Student: How does a binder grip a site where exposed hydrophobic side chains sit among asparagines, backbone groups and charges of both signs? The target is a bacterial integrase catalytic domain-containing protein: MTALDQCWSMDFVADNLFNGHRVRALTIVDNFSRECLALEVGQGLRGDDVVAVMDRLKHSLGRIPQRLQTDNGSEFISKSMDRWAYENRVTMDCSRPGKPTDNAFIESFNGSLRDECLNVHGFLSLEDAQEKIEQWRQEYNHFRPHSSLNNLTPAEFARSHQKGPDL

The starting design is an 86-residue helical minibinder: MSAEERRRRRERYDNAIYESARQALPGGSREELIEAFVQWLSRKRVHGLITERYADLRVERFAEQVDMDVEELRRRFEARVEEMRR

Predicted complex (target, then binder):
């Protein structure tokens, strides 16, 4: 990767609320900057919900990836995702079991999310999970230096490689 | 982030599950808190969400927070994992 938005990776991470009800988080990372672009938490995220997140990123950040790396989950292999990808000129790159290296960035990110957030909180409700996970995302993006980014945070690194004004 | 700020963040994370149990069980007895923790951690272990090493660290931390023998808490946790796997 040589620039922002060349390839994004996304995946689901499963967990439970403190009362045992299941939740999932959709994680989306820019492979170049390591920036976590989204952490969408819900109890029934489907293909339409994934499209809604991608559309939100397009409208709020003005950003769309050239390539989107996923597994073959039904949420990613759906009519709505195919239509969205076609309309936005996004290449869908669905990993198979024989290509594990393609997911290294999202796997590393998901591991940090689990160890530092999901496994240290007992989430009292979906709303509680959403709040705490969003707080962790902000801390990760803005206060976590990475040696692979010359000790910059993902947000600092992304900002230094943006085209156009600093705003 | 300063070393002191990183240290305080780690302490927050270390205490978060105890605080979650207290909030979920307002006025709950020590035994009720221990049982809630054991259920929560065992579920994560059974679902493959945590490693054995990580579970051991959490058991040690929670035992300190409730002033409990670490080996007793570990035995309860391990017994619950076996129970859930059946």
């Amino acid at each position: 990767m040589t620039a922002l938005d060349q390839c994004w990776s996304m995946d689901f991470v499963a967990d439970n609320l403190f009362n045992g009800h299941r939740v999932r988080a959709l994680t989306i990372v820019d492979n170049f900057s390591r920036e976590c672009l989204a952490l969408e938490v819900g109890q029934g995220l489907r293909g339409d919900d994934v499209v809604a997140v991608m559309d939100r990123l397009k409208h709020s950040l003005g950003r769309i990836p050239q390539r989107l790396q996923t597994d073959n989950g039904s949420e990613f292999i759906s009519k709505s995702m195919d239509r969205w990808a076609y309309e936005n000129r996004v290449t869908m790159d669905c990993s198979r079991p024989g290509k594990p290296t393609d997911n290294a960035f999202i796997e590393s990110f998901n591991g940090s999310l689990r160890d530092e957030c999901l496994n240290v909180h007992g989430f009292l409700s979906l709303e509680d999970a959403q709040e705490k996970i969003e707080q962790w995302r902000q801390e990760y993006n803005h206060f976590r230096p990475h040696s692979s980014l010359n000790n910059l945070t993902p947000a600092e690194f992304a900002r230094s490689h943006q085209k156009g004004p600093d705003l | 982030m300063s070393a002191e700020e990183r240290r305080r963040r780690r302490e927050r994370y270390d205490n978060a599950i105890y605080e979650s149990a207290r909030q979920a069980l307002p006025g709950g007895s020590r035994e009720e808190l221990i049982e809630a923790f054991v259920q929560w951690l065992s579920r994560k272990r059974v679902h493959g969400l945590i490693t054995e090493r990580y579970a051991d660290l959490r058991v040690e931390r929670f035992a300190e927070q409730v002033d409990m023998d670490v080996e007793e808490l570990r035995r309860r946790f391990e017994a619950r994992v076996e129970e859930m796997r059946r």

Tutor: It must cover greasy surface while satisfying any polar groups it buries. All structures and binding effects here are computed, not measured.

Student: The first round makes binder edits R9->D, I17->K and L49->K. R9 lies near target R144, I17 rests against target H121, and L49 meets target D15, R114 and N119. Does this sacrifice predicted binding strength?

Tutor: Yes, so the parent, our best design so far, stays. No reliable pose emerges. Charging two hydrophobic contacts may be costly, but the edits can't be separated.

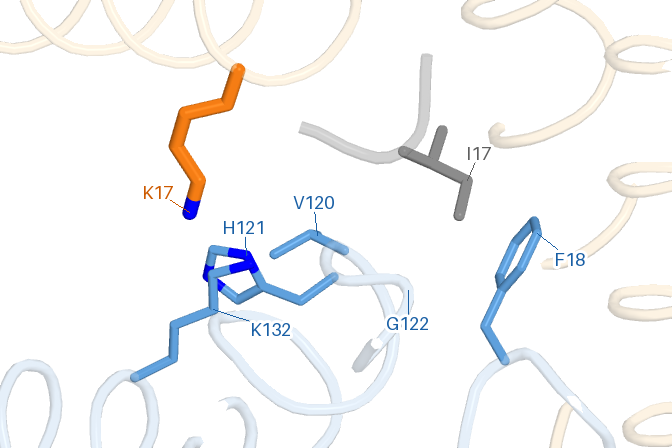
I17->K overlaid on the parent's pose, with the old side chain gray, the new orange, and target F18, V120 and H121 among the blue residues. Only one of the repeated predictions is pictured each time, with dashes for its possible hydrogen bonds; some don't hold up in repeat predictions, and the text doesn't count them.

Student: Next come R9->E, Y13->N and R43->V. Y13 touches target V120, and R43 touches target N16 and G20. Is this predicted to strengthen or weaken binding?

Tutor: Neither, and the parent stays. N13 still reaches target V120 and V43 keeps target N16, suggesting that smaller side chains can serve here.

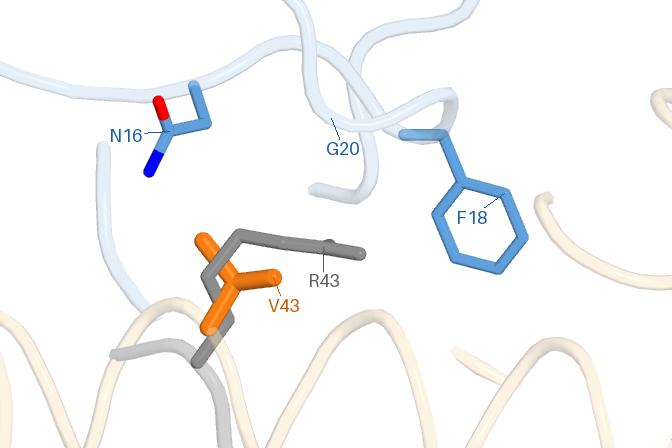
R43->V beside target N16, F18 and G20.

Student: W40 in helix 2 covers target F18 and N119, and loop residue I50 meets that asparagine too. Is predicted binding better after W40->A and I50->F, or not?

Tutor: Not. It's worse, with no dependable pose. Alanine probably leaves a hollow where the indole lay, though F50 may contribute.

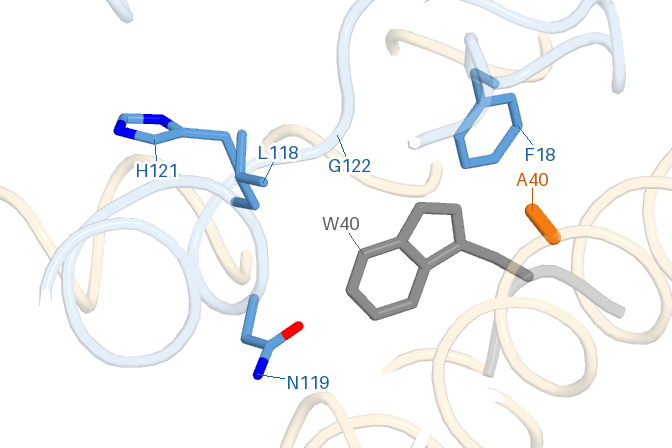
W40->A beside target F18, N119 and H121.

Student: M1 grazes target F143, and R12 grazes target E139. Do M1->Q and R12->Q sacrifice modelled strength?

Tutor: No, it's preserved, and the parent stays. Neither glutamine holds a steady contact, so those light touches seem dispensable.

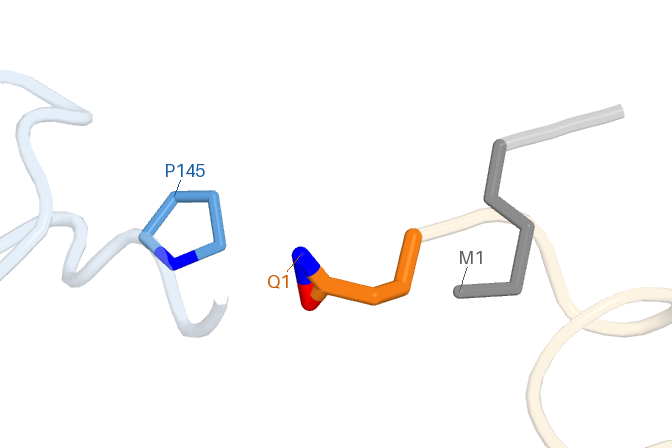
M1->Q near target P145, with the old binder overlaid on the new pose.

Student: Y13->G and W40->I alter the contacts with target V120 and F18, while R58->T changes a helix 3 residue brushing target N119 and V120. Is binding predicted to strengthen or weaken?

Tutor: To weaken, with the pose uncertain. Two aromatic surfaces vanish, and glycine may also loosen helix 1.

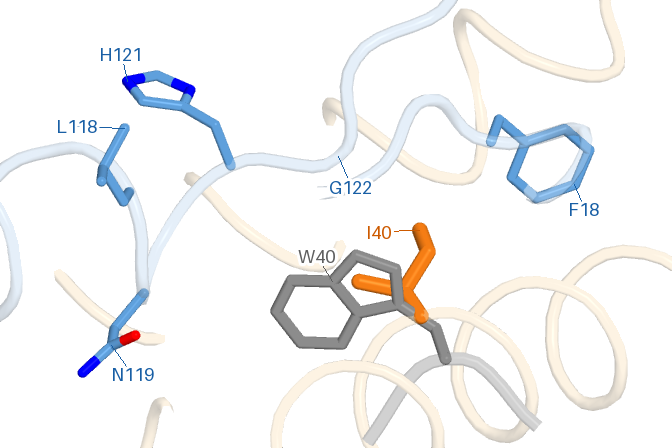
W40->I beside target F18, N119 and H121.

Student: Is computed binding better after W40->I with R43->T, on the helix facing target N16, F18 and G20?

Tutor: No, worse, again without a trustworthy pose. All three variants lacking W40 fall behind, which suggests its broad ring matters, although none isolates it.

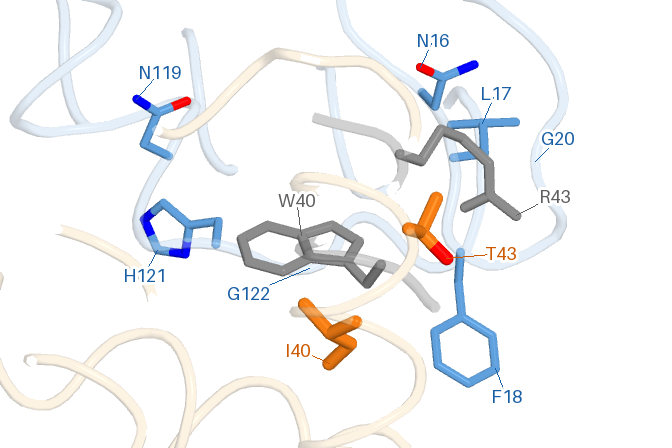
W40->I and R43->T beside target N16, F18, G20 and N119.

Student: Do Y13->E, against target V120, and R58->Q, at the fringe of target N119, sacrifice predicted strength?

Tutor: No, it improves, and both edits enter the parent. E13 still touches target V120, while Q58 has no lasting contact. Those contacts don't explain the gain.

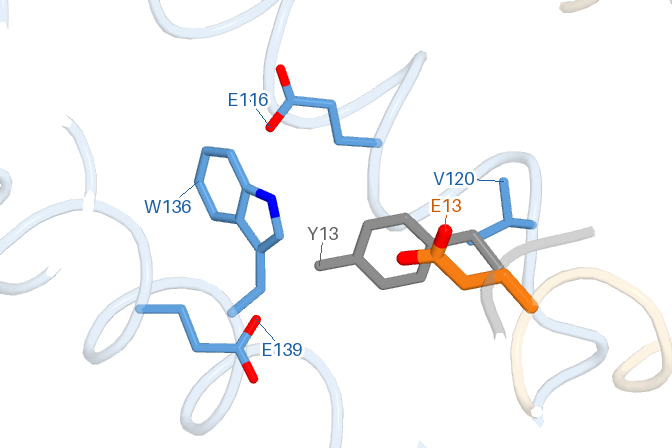
Y13->E among target E116, V120, W136 and E139.

Student: Now M1->F, at the tip skimming target F143, comes with E13->W, over target V120. Is predicted binding stronger or weaker?

Tutor: Weaker, so both are dropped. F1 lies against target F143 and W13 against target V120, yet hydrophobic contact apparently isn't enough. Position 13 may prefer something smaller or more polar.

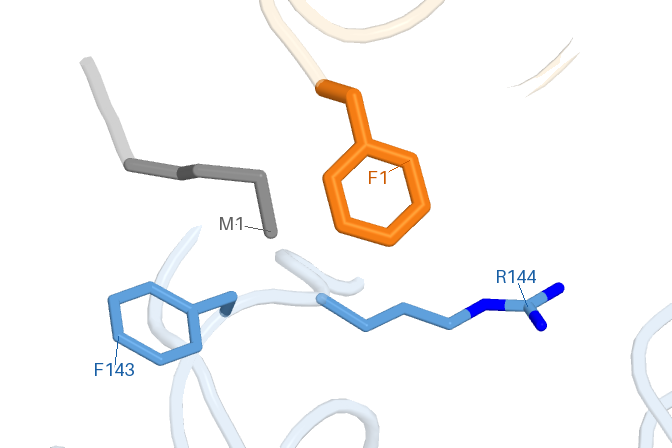
M1->F near target F143 and R144, with the old binder overlaid on the new pose.

Student: K44 in helix 2 sits near target R114, forms a salt bridge with target D15, and hydrogen-bonds to target N119 and the L118 backbone. Is modelled binding better after K44->F?

Tutor: No, far worse, and no convincing pose remains. Phenylalanine offers neither charge nor hydrogen-bond donors, so it probably strands those polar partners.

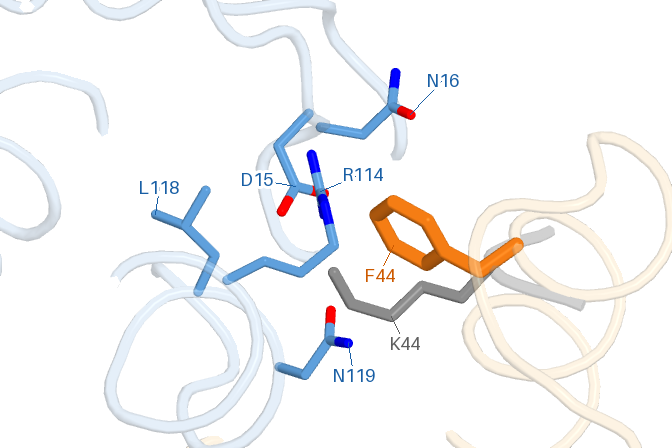
K44->F overlaid on the parent's pose, beside target D15, R114, L118 and N119.

Student: R12 has no steady target contact in this parent. Does R12->A sacrifice predicted strength?

Tutor: No, it's preserved, and the parent stays. Alanine makes no contact either and suits helices, so presumably little changes.

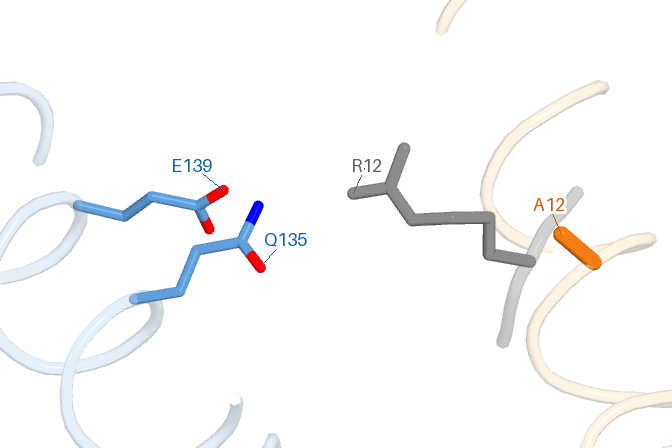
R12->A near target Q135 and E139.

Student: Is I50->M, in the loop against target N119, predicted to strengthen or weaken binding?

Tutor: To strengthen it, and it's carried forward. M50 keeps that contact, binder A16 gains target V120, and binder H47 hydrogen-bonds to target N16. Meanwhile W40 loses target G122, and Y54 its bond to the target N119 backbone. Flexible, unbranched methionine may let the interface settle differently.

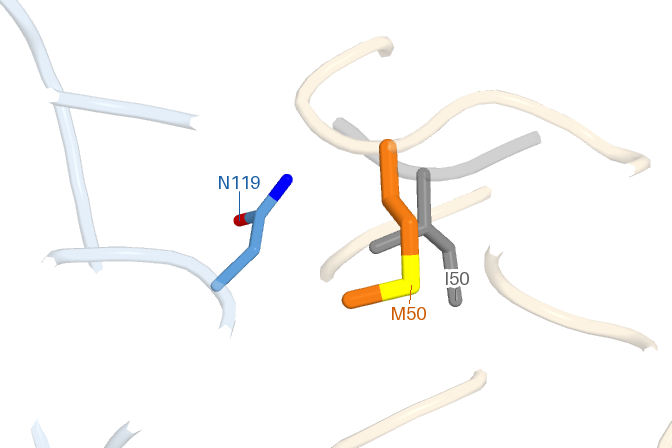
I50->M beside target N119.

Student: R43 now rests on target G20. Is computed binding better after R43->H, or not?

Tutor: Not. It's worse. H43 touches and hydrogen-bonds to target N16, but binder H47 loses its own bond there. The histidines may compete for one partner.

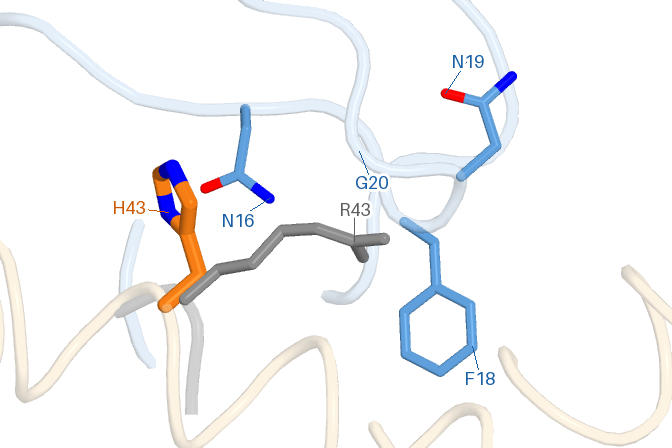
R43->H beside target N16, F18, N19 and G20.

Student: In helix 1, I17 lightly touches target V120, H121 and G122, and A21 meets target F18. Do I17->V and A21->Y sacrifice predicted strength?

Tutor: Yes, a great deal, leaving no reliable pose. Tyrosine may be too large for the space beside target F18, though V17 could share the blame.

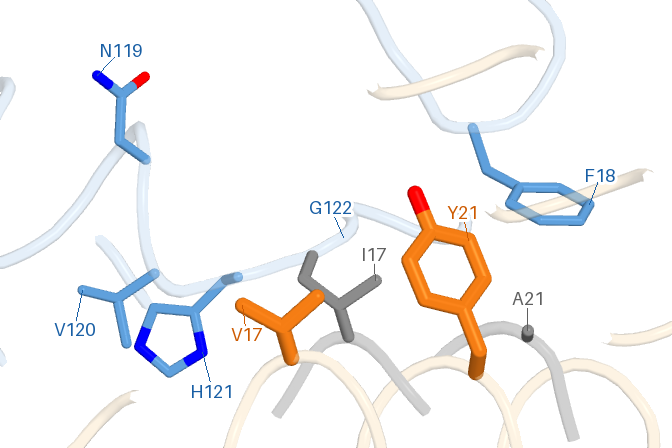
I17->V and A21->Y beside target F18, V120, H121 and G122.

Student: E5 has no stable target partner, and Y54 leans on target N119. Are E5->R and Y54->S predicted to strengthen or weaken binding?

Tutor: To strengthen it, and both join the parent. R5 reaches target F143, while S54 just brushes target D115. Arginine against an aromatic ring is a plausible gain, but neither edit appears alone.

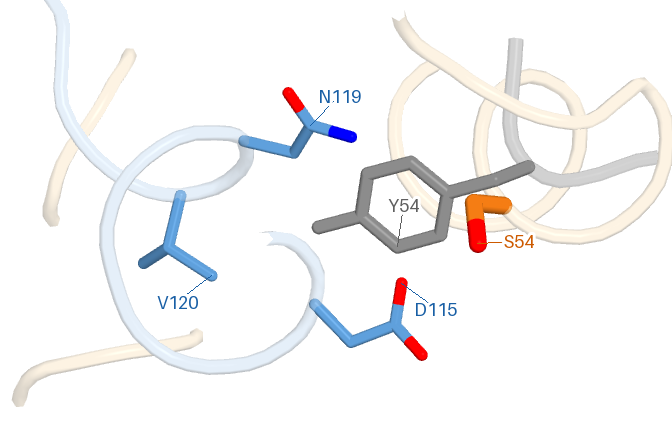
Y54->S near target D115, N119 and V120.

Student: A21 touches target F18, Q23 touches target L124, and Q58 now hydrogen-bonds to the target N119 backbone. Is modelled binding better after A21->V, Q23->R and Q58->R?

Tutor: Better, yes, and all three are kept, restoring the original R58, which only skims target N119 and V120. V21 sits against target F18, which binder I17 releases, and W40 gains target H121. Valine may fill space that tyrosine would overfill. The gain comes despite like charges meeting: binder R23 nears target K132, and binder E13 touches target E116.

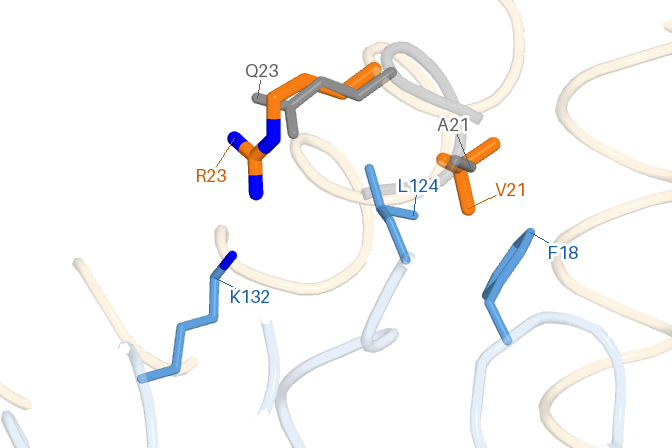
Q23->R and A21->V beside target F18, L124 and K132.

Student: I34 in helix 2 makes no steady target contact. Does I34->V sacrifice predicted strength?

Tutor: No, it's preserved, and the parent stays. V34 also stays clear of the target. Binder E13 and L49 shed some contacts, apparently at little cost.

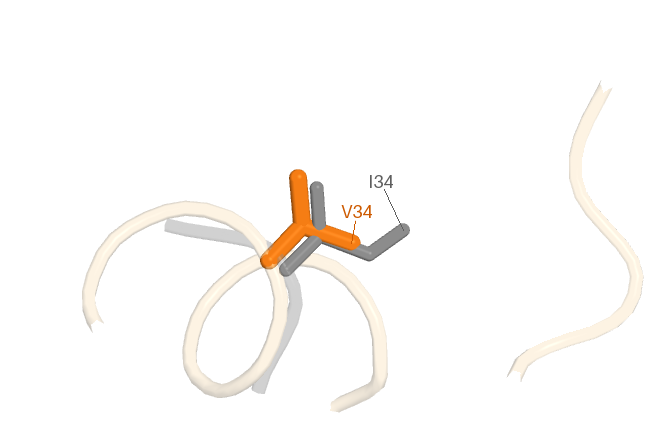
I34->V, with no target residue close enough to draw.

Student: I17 now shares a backbone hydrogen bond with target V120, and K44 holds target D15, L118 and N119. Are I17->F and K44->Q predicted to strengthen or weaken binding?

Tutor: To weaken it greatly. F17 covers target V120, H121 and G122, and Q44 hydrogen-bonds to target D15 and N16. But the salt bridge and lysine's bonds to target L118 and N119 are gone. That likely matters most, given K44->F, though F17 may also crowd its neighbors.

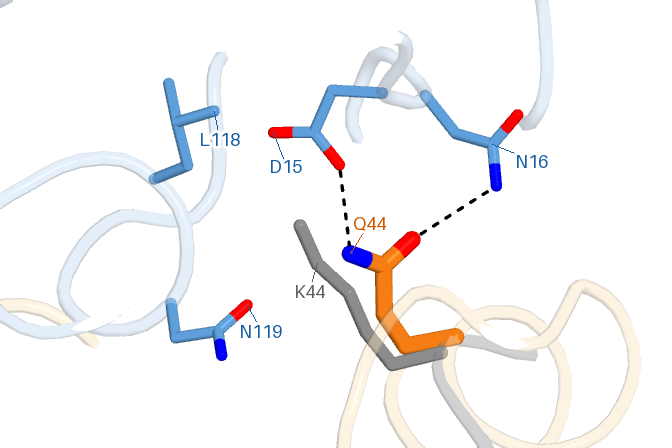
K44->Q beside target D15, N16, L118 and N119.

Student: Which design comes out best?

Tutor: The one carrying E5->R, Y13->E, A21->V, Q23->R, I50->M and Y54->S, predicted to bind far better than the start: MSAERRRRRREREDNAIYESVRRALPGGSREELIEAFVQWLSRKRVHGLMTERSADLRVERFAEQVDMDVEELRRRFEARVEEMRR

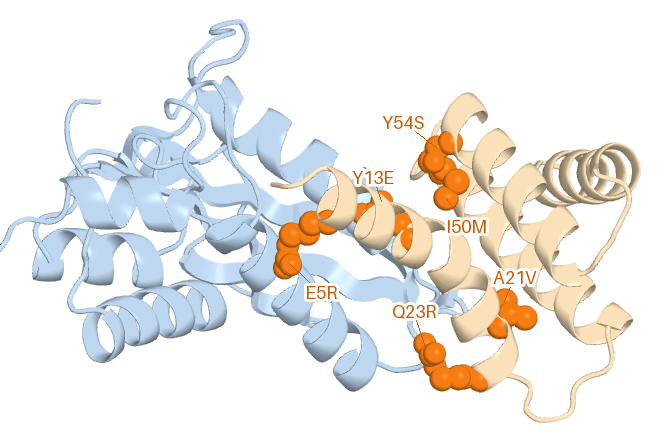
The final complex, with the target pale blue, the binder pale orange, and side chains that differ from the start as orange spheres.

Student: So what does this target want from a binder?

Tutor: The predictions favor two anchors on helix 2. Lysine at 44 ties together target D15, L118 and N119, and tryptophan at 40 spreads over target F18, N119, H121 and G122. Nearby, they prefer methionine to isoleucine at 50, and arginine to histidine at 43, leaving target N16 available to binder H47.

Combined edits give less certain support for compact valine at 21 against target F18, glutamate at 13 over target V120, and arginine at 5 against target F143. Binder positions 12 and 34 tolerate the substitutions tried.

The predictions argue most firmly against replacing K44 with a neutral residue. They also caution against shrinking W40, putting large rings at 13 or 21, and charging 17 and 49, although each of those edits comes with others.